# Editing a nanobody against a DUF1573 domain-containing protein

A proline in a loop of the target, just after a lysine and a glutamate, lies where CDR1 and CDR2 of the starting nanobody meet. The target is a DUF1573 domain-containing protein, and the sequence here may be one domain of it.

Target sequence: MKYFLAFIAVATFIGCDYADKTPPGTPLIPKEAFDSTKFTTIEWIDSTKDYGKITEGQKLDVSFRFKNTGDKPLIIRTVRPGCGCTAAEPPKEPVAPGGEGLIKASFNSQGREGHNSKDIYIEANTKGTQNHKVHFDVEVEKGK

Starting nanobody: EVQLVESGGGLVQAGGSLRLSCVASGITLSKYINAWYRQPPGNERDWVATIIMDDTYYADSVKGRFTVSRDNAKNTLYLQMNSLEPEDTATYYCWDNYHDIWGQGTLVTVSS

The predicted pose of the binder on its target:
């Protein structure tokens, strides 16, 4: 999701800010519109991964597969990494009933030599709990 | 070029109906999340309705009166607005989440 402030940089030159109508902080669906009748169920195909060894400075792409096992579209509302060393965004495409989806993130190994054990927190429209956690480990070796 | 173009707005008396259309070009709306928002005069943009595949979601203020739908063959999002009230007066915008684009808006004025 993108946030746009109402306040626009002065002297923007081709009218880009003038034409920009995306509201700041607009969710796909306001959280208040999610009632339990719109919830589905999720199965994590993988929720814990060990990525072995990488060289410091490399960017590691991590991913976690899930399946929509219910009868409503599965929506990943937020994806929040546990540290600033990991970047992630929610997938924009909803997952149809019976379909599979992917949580993607990118780990920046610069300055992270040694064992790295990281969590990613996910919020979704799922019965039982809306809050989920996936985990990865990676050993970052000093470059030569 | 990717565009969303709203139409169907106009002046209508309270209790009346309008059907708004949002035609997409340069993109395909199917499988994605589409929404209607509205901006009342002098106010911020408010969420109205969302469609995700076959599921629809509505703001409390319009529930039971408005219906969102999508015709994938025509690449068009619709908003059927019934039992209109003066408080429904606003510029109505369609939005596609995947491409993060908005239409230019269509004005609906509901007179008492």
């Amino acid at each position: 999701m993108k946030y746009f402030l109402a306040f626009i940089a002065v002297a923007t030159f081709i009218g880009c800010d003038y034409a920009d109508k995306t509201p700041p902080g607009t969710p796909l669906i306001p959280k208040e519109a999610f009632d339990s009748t719109k919830f589905t169920t999720i199965e994590w195909i993988d929720s814990t991964k060990d990525y072995g060894k990488i060289t410091e400075g490399q960017k590691l792409d991590v991913s976690f597969r899930f399946k929509n096992t219910g009868d409503k579209p599965l929506i990943i509302r937020t994806v929040r990494p546990g540290c600033g060393c990991t970047a992630a965004e929610p997938p924009k495409e909803p997952v149809a009933p019976g379909g599979e989806g992917l949580i993607k993130a990118s780990f920046n190994s610069q300055g992270r030599e040694g064992h790295n054990s990281k969590d990613i927190y996910i919020e979704a429209n799922t019965k039982g709990t809306q809050n989920h956690k996936v985990h990865f480990d990676v050993e970052v070796e000093k470059g030569k | 070029e990717v565009q969303l173009v709203e139409s169907g707005g106009g002046l209508v008396q309270a209790g009346g109906s309008l059907r708004l259309s949002c035609v997409a070009s340069g993109i395909t709306l199917s499988k994605y999340i589409n929404a209607w928002y509205r901006q009342p005069p002098g106010n911020e943009r408010d969420w109205v309705a969302t469609i995700i595949m076959d599921d629809t979601y509505y703001a409390d203020s319009v529930k039971g009166r408005f219906t969102v739908s999508r015709d994938n063959a025509k690449n068009t999002l619709y908003l059927q607005m019934n039992s209109l009230e003066p408080e429904d007066t606003a510029t109505y915008y369609c939005w596609d989440n995947y491409h993060d684009i908005w239409g230019q808006g269509t004005l609906v004025t509901v007179s008492s």

Nothing here is measured: the structures are predicted, and each edit's effect is inferred from how a model scores the interface. Numbering runs sequentially along each chain and follows no antibody scheme.

That proline is target P94, and binder I33, I52 and M53 rest against it. CDR2 also reaches target P73, I75 and K38, CDR3 meets target K92, and framework W47 lies over target P30 and A33. Each variant is built on and compared with the reference, the best design up to that point.

## W95I

With W95I in CDR3, the nanobody is more likely to bind, by the model. The tryptophan makes no consistent contact, whereas the isoleucine sits against target L28. Binder W47 and T50 gain hydrogen bonds to the L28 backbone, and N97 gains another to target K92. A smaller aliphatic side chain probably lets the L28 loop settle closer. This variant becomes the reference.

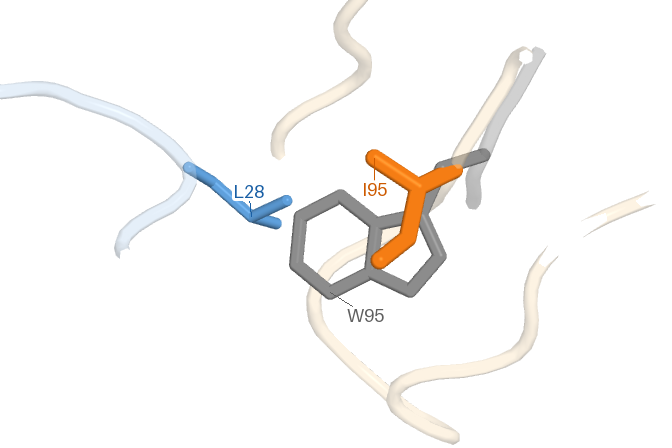
W95I beside target L28, with the old side chain in gray, the new one in orange and target residues in blue. Throughout, dashed lines are the polar contacts of just the one model drawn; only those that persist from model to model count as bonds in the text.

## I33L

The CDR1 edit I33L is far inferior by the score. Isoleucine touches target L28 and P94, but leucine meets only I29, and the pose shifts. Both new hydrogen bonds to the L28 backbone disappear, as does the contact between binder I52 and target I29. The two side chains are isomers, so the position appears sensitive to shape, perhaps to isoleucine's branch near the backbone.

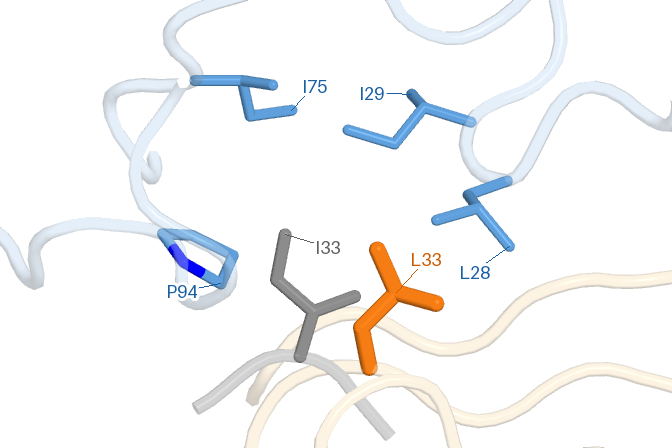
I33L with target L28, I29, I75 and P94.

## Y57R

Y57R, in CDR2, makes binding less likely in the model. The tyrosine lies along target K38. Arginine keeps that contact and hydrogen-bonds to the backbone of target A33, while binder D55 gains a salt bridge with K38. However, binder W47 loses its bond to target L28. That loss, or a positive charge beside a lysine, may outweigh the gains.

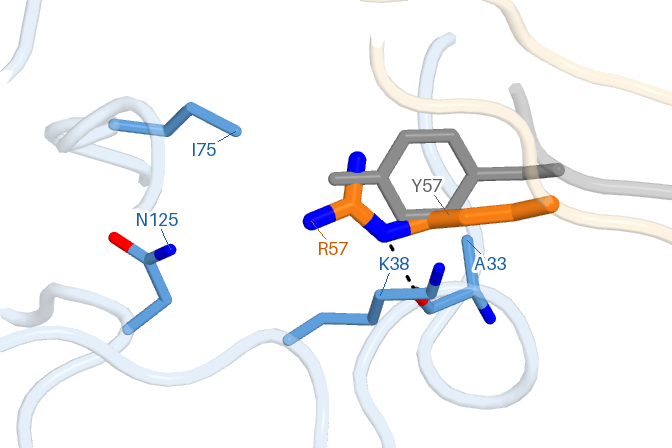
Y57R with target A33, K38 and I75.

## I33W, I52Y, T56Q and N97D

Combining I33W, I52Y, T56Q and N97D gives a variant far inferior by the score. The model cannot place it reliably, so its contacts are unknown. In the reference, the two isoleucines flank target P94, T56 hydrogen-bonds to target K38 and N97 to target K92. Two large rings could crowd the area around P94, but no single edit can be blamed.

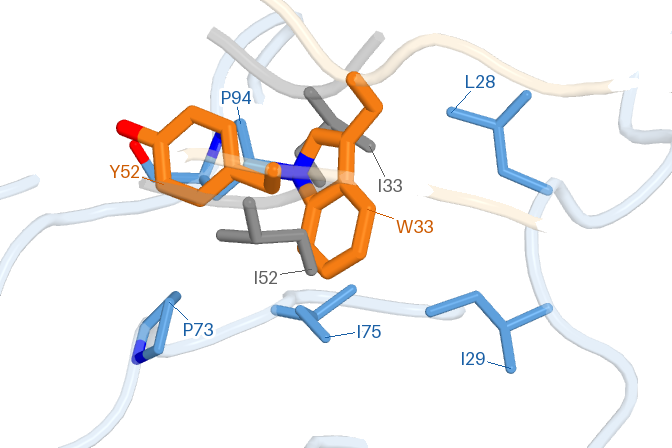
I33W and I52Y with target L28, I29, P73, I75 and P94.

## M53I, D55V, Y98G and I101T

Together, M53I, D55V, Y98G and I101T raise the modelled likelihood of binding. Binder I53 keeps methionine's contacts with target P73, P94 and A96, and V55 stays against P73. In CDR3, glycine gives up most of tyrosine's contact with target K92, and threonine grazes target K21 and T22, where isoleucine had no stable partner.

Backbone hydrogen bonds from binder T56 and N97 are lost, along with the contact of T50 with target I29. Compact nonpolar side chains plausibly suit the proline rings, although the gain cannot be assigned to one edit. All four carry forward into the new reference.

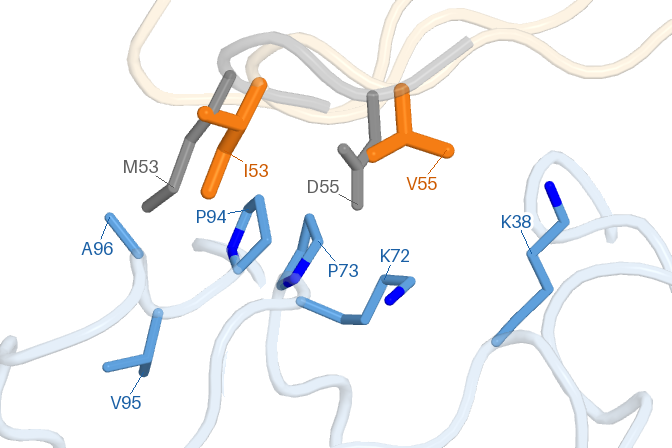
M53I and D55V with target K38, P73, P94 and A96.

## N97D

On its own, N97D in CDR3 is inferior by the score. Asparagine touches target L28 and hydrogen-bonds to the backbone of K92. Aspartate only brushes K92, and the pose moves. An amide can donate a hydrogen bond to a backbone carbonyl and a carboxylate cannot, which may matter more here than being opposite in charge to the lysine.

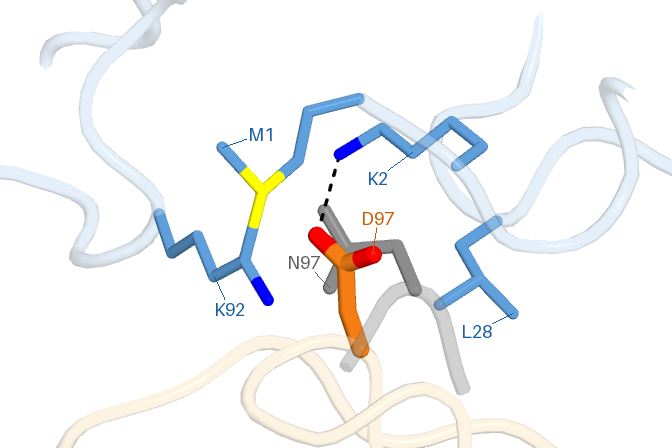
N97D with target L28 and K92.

## V55D, Y57F, D100Q and T101I

The variant carrying V55D, Y57F, D100Q and T101I is less likely to bind, by the model. The restored D55 stays on target P73 and forms a salt bridge with K38. The tyrosine at binder position 57 spans target P30, E32, A33 and K38 in the reference, and phenylalanine trades the first two for F34.

Binder 100 moves from target P23 to hydrogen-bond with T22, I101 only skims that stretch, and T56 regains its bond to K38. With these polar gains, the contacts do not readily explain the decline.

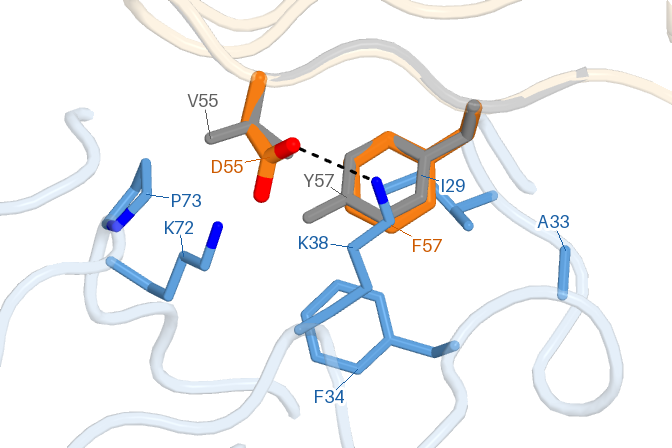
Y57F and V55D near target A33, F34, K38 and P73, with the old binder laid onto the new pose.

## Y32S, I52L, Y57W and T101R

Binding becomes far less likely in the model with Y32S, I52L, Y57W and T101R, and no dependable pose emerges. The edits remove the ring that covers target K92 and E93, reshape the side chain on P73, I75 and P94, enlarge the ring beside K38 and add a positive charge near K21. Any of these could contribute.

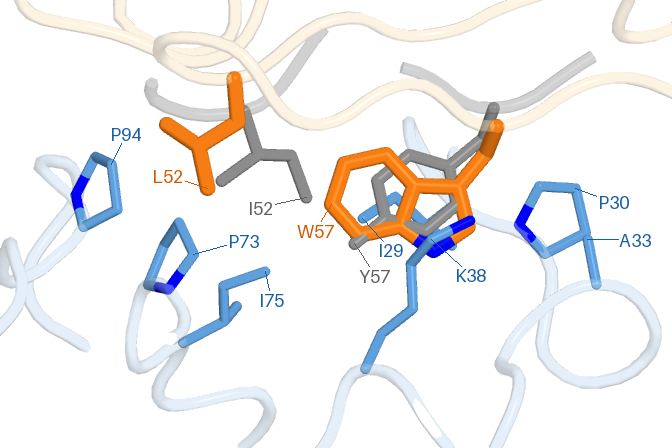
Y57W and I52L with target P30, A33, K38, P73, I75 and P94.

## Y57K

By the score, Y57K is far inferior to the reference. Of tyrosine's partners, lysine remains seated only on target A33. It forms a salt bridge with target D35 but brings its charge close to K38. As with arginine, a flexible cation seems a poor substitute for a neutral ring, which can lie along the hydrocarbon part of K38 without repulsion.

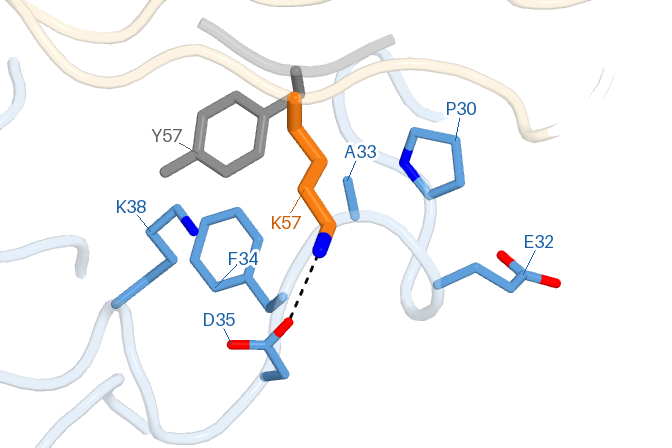
Y57K with target P30, E32, A33, D35 and K38.

## I53V

Shortening a CDR2 side chain with I53V lowers the predicted chance of binding. Valine still meets target P73 and P94 but no longer reaches A96. Methionine and isoleucine both make that contact, which suggests that length matters at this position.

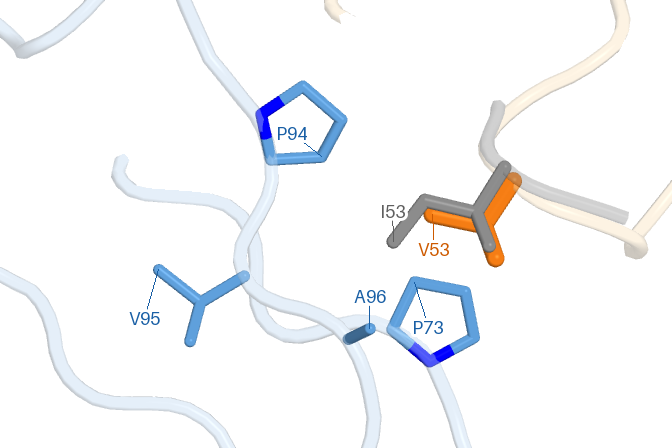
I53V with target P73, P94 and A96.

## K31D, Y32F, T50H and I52F

The set K31D, Y32F, T50H and I52F proves far inferior by the score. Its placement is too uncertain to read contacts from. In the reference, binder K31 forms a salt bridge with target E93, so aspartate would put like charges together. Y32 loses only its hydroxyl, but positions 50 and 52 acquire rings where smaller side chains meet target L28, P30 and the area around P94. Repulsion and crowding are both plausible causes.

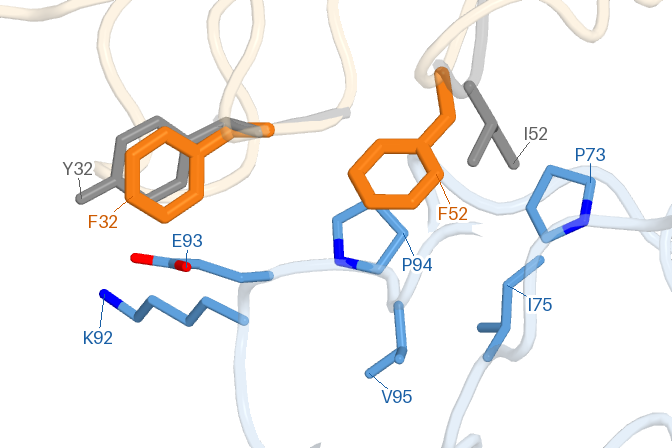
I52F and Y32F near target P73, I75, K92, E93 and P94, with the variant laid onto the earlier design's pose.

## Y32I

The model rates Y32I, in CDR1, less likely to bind. Tyrosine lies across target K92 and E93, while isoleucine makes only glancing contact with K92 and P94. Being hydrophobic is apparently not enough, and a broad ring may cover these long side chains better.

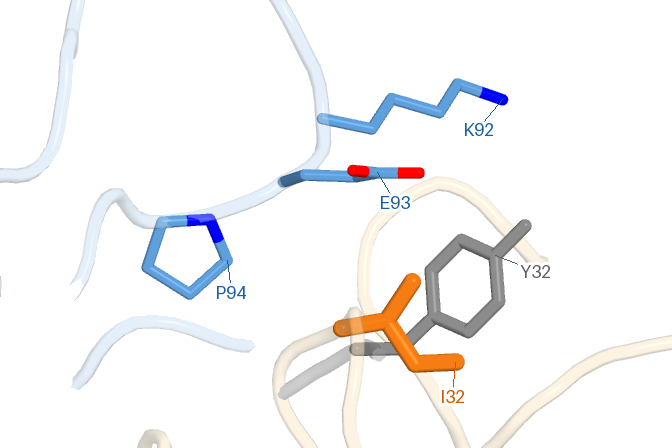
Y32I with target K92, E93 and P94.

## Y32D

Y32D at the same position is inferior by the score. The ring's contacts vanish, and the new carboxylate sits near the like charge of target E93. Binder D100 picks up a salt bridge with target K92, but N97 loses its bond to that residue's backbone and I33 leaves target L28. Repulsion probably adds to the cost of removing the ring.

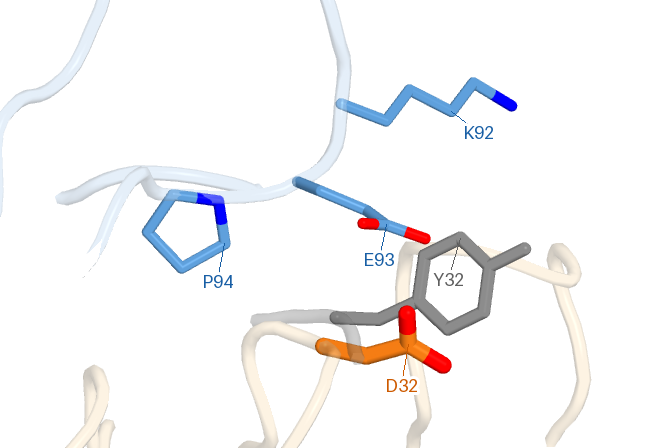
Y32D with target K92, E93 and P94.

## T50S, I53V, N97H and D100E

With T50S, I53V, N97H and D100E, predicted binding is less likely. Serine keeps threonine's contact with target P30 but not its hydrogen bond to L28. Histidine touches target L28, I29 and K92 without asparagine's hydrogen bond, and binder 100 moves from target P23 to L28, which binder I33 leaves. Valine again falls short of target A96. Since I53V is unfavorable alone, the result says little about the other edits.

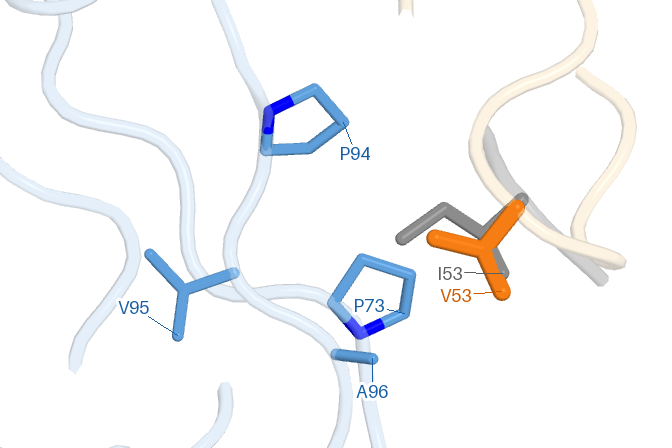
I53V with target P73, P94 and A96.

## Y32M, T50I, V55M and D96I

Y32M, T50I, V55M and D96I together yield a design that is inferior by the score. Binder M32 keeps target K92 but loses E93. I50 meets target I29 in place of L28 and P30, M55 extends from target P73 to K72, and I96 loses aspartate's faint contact with target L28.

Binder Y37 and N97 lose their hydrogen bonds to the backbones of target P27 and K92, although G98 gains one to K92 and I33 reaches target I75. The added hydrophobic surface does not appear to repay these losses, but the effects cannot be separated.

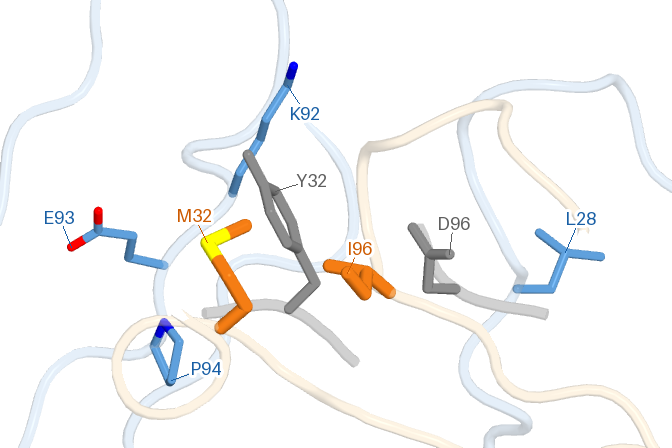
Y32M and D96I with target L28, K92, E93 and P94.

## T50G

T50G, in CDR2, makes the nanobody far more likely to bind, by the model. Threonine hydrogen-bonds to the backbone of target L28 and touches P30, whereas glycine only grazes I29. The gains lie with its neighbors: binder Y37 now hydrogen-bonds to the L28 backbone, W47 meets target I29, and I52 reaches target F34.

Removing the side chain probably makes room for the target loop to lie closer to the framework. Serine, histidine and isoleucine would all occupy that space, though each appears only alongside other edits. This variant becomes the reference.

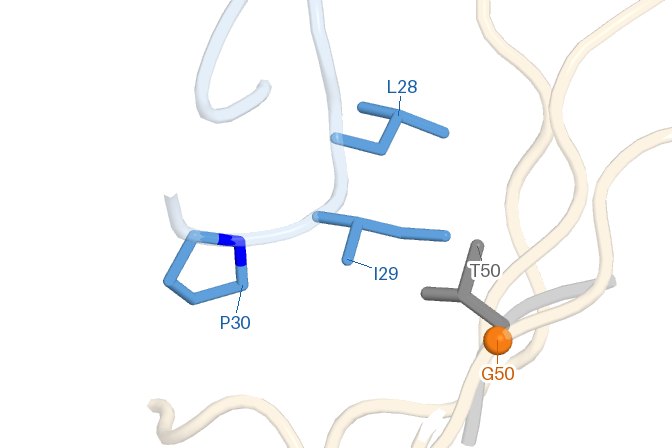
T50G with target L28, I29 and P30.

## I52Y

Tested alone, I52Y is far inferior by the score. Isoleucine now contacts target I29, F34, P73, I75 and P94. Tyrosine keeps only the prolines and adds a hydrogen bond to the P94 backbone. Binder I53 loses both prolines, and Y37 loses its bond to target L28. The ring likely fits this hydrophobic patch poorly and displaces its neighbors, consistent with the poor showing of every variant that replaces I52.

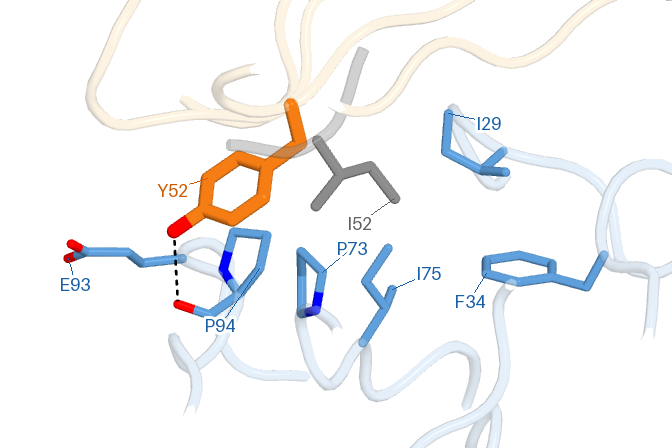
I52Y with target I29, F34, P73, I75 and P94.

## The resulting design

The best design overall carries T50G, M53I, D55V, W95I, Y98G and I101T. By the model it is far more likely to bind than the starting nanobody, and its interface is predicted with confidence.

Final sequence: EVQLVESGGGLVQAGGSLRLSCVASGITLSKYINAWYRQPPGNERDWVAGIIIDVTYYADSVKGRFTVSRDNAKNTLYLQMNSLEPEDTATYYCIDNGHDTWGQGTLVTVSS

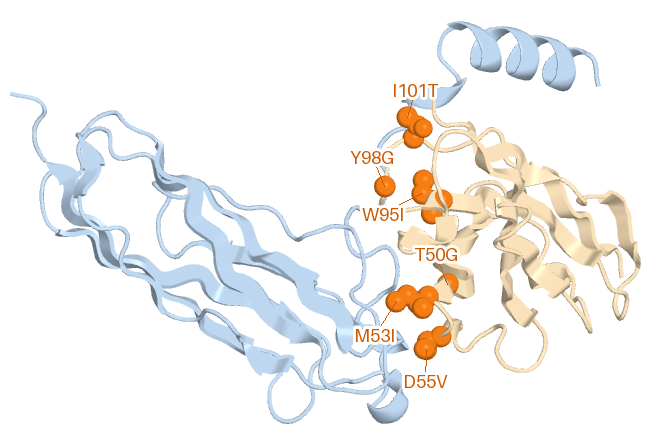
The final complex, with the target in pale blue, the binder in pale orange and side chains that differ from the start as orange spheres.

## What the target wants from a binder

The predictions favor a close, largely aliphatic fit to two neighboring surfaces. At the target's P27–P30 loop, they favor isoleucine at binder 95 against L28 and glycine at 50 to leave room. Framework Y37 then hydrogen-bonds to the L28 backbone, and W47 covers I29 and P30. On the patch formed by target P73, I75 and P94, they favor isoleucine at binder 33 and 52, and a side chain at 53 long enough to reach A96. Valine at 55 also sits here, though its own contribution is not isolated.

Around the edges, the model prefers tyrosine at binder 32 over target K92 and E93, tyrosine at 57 along the A33–K38 helix, and asparagine at 97 bonded to the K92 backbone. Framework R45 and W102 meet target D20 in the final model but are untested.

The predictions argue against leucine at binder 33, a ring at 52, a shorter side chain at 53, a positive charge at 57 and aspartate at 32 or 97. A new salt bridge or hydrogen bond is not in itself a sign of progress, since several variants gain one and still fall behind.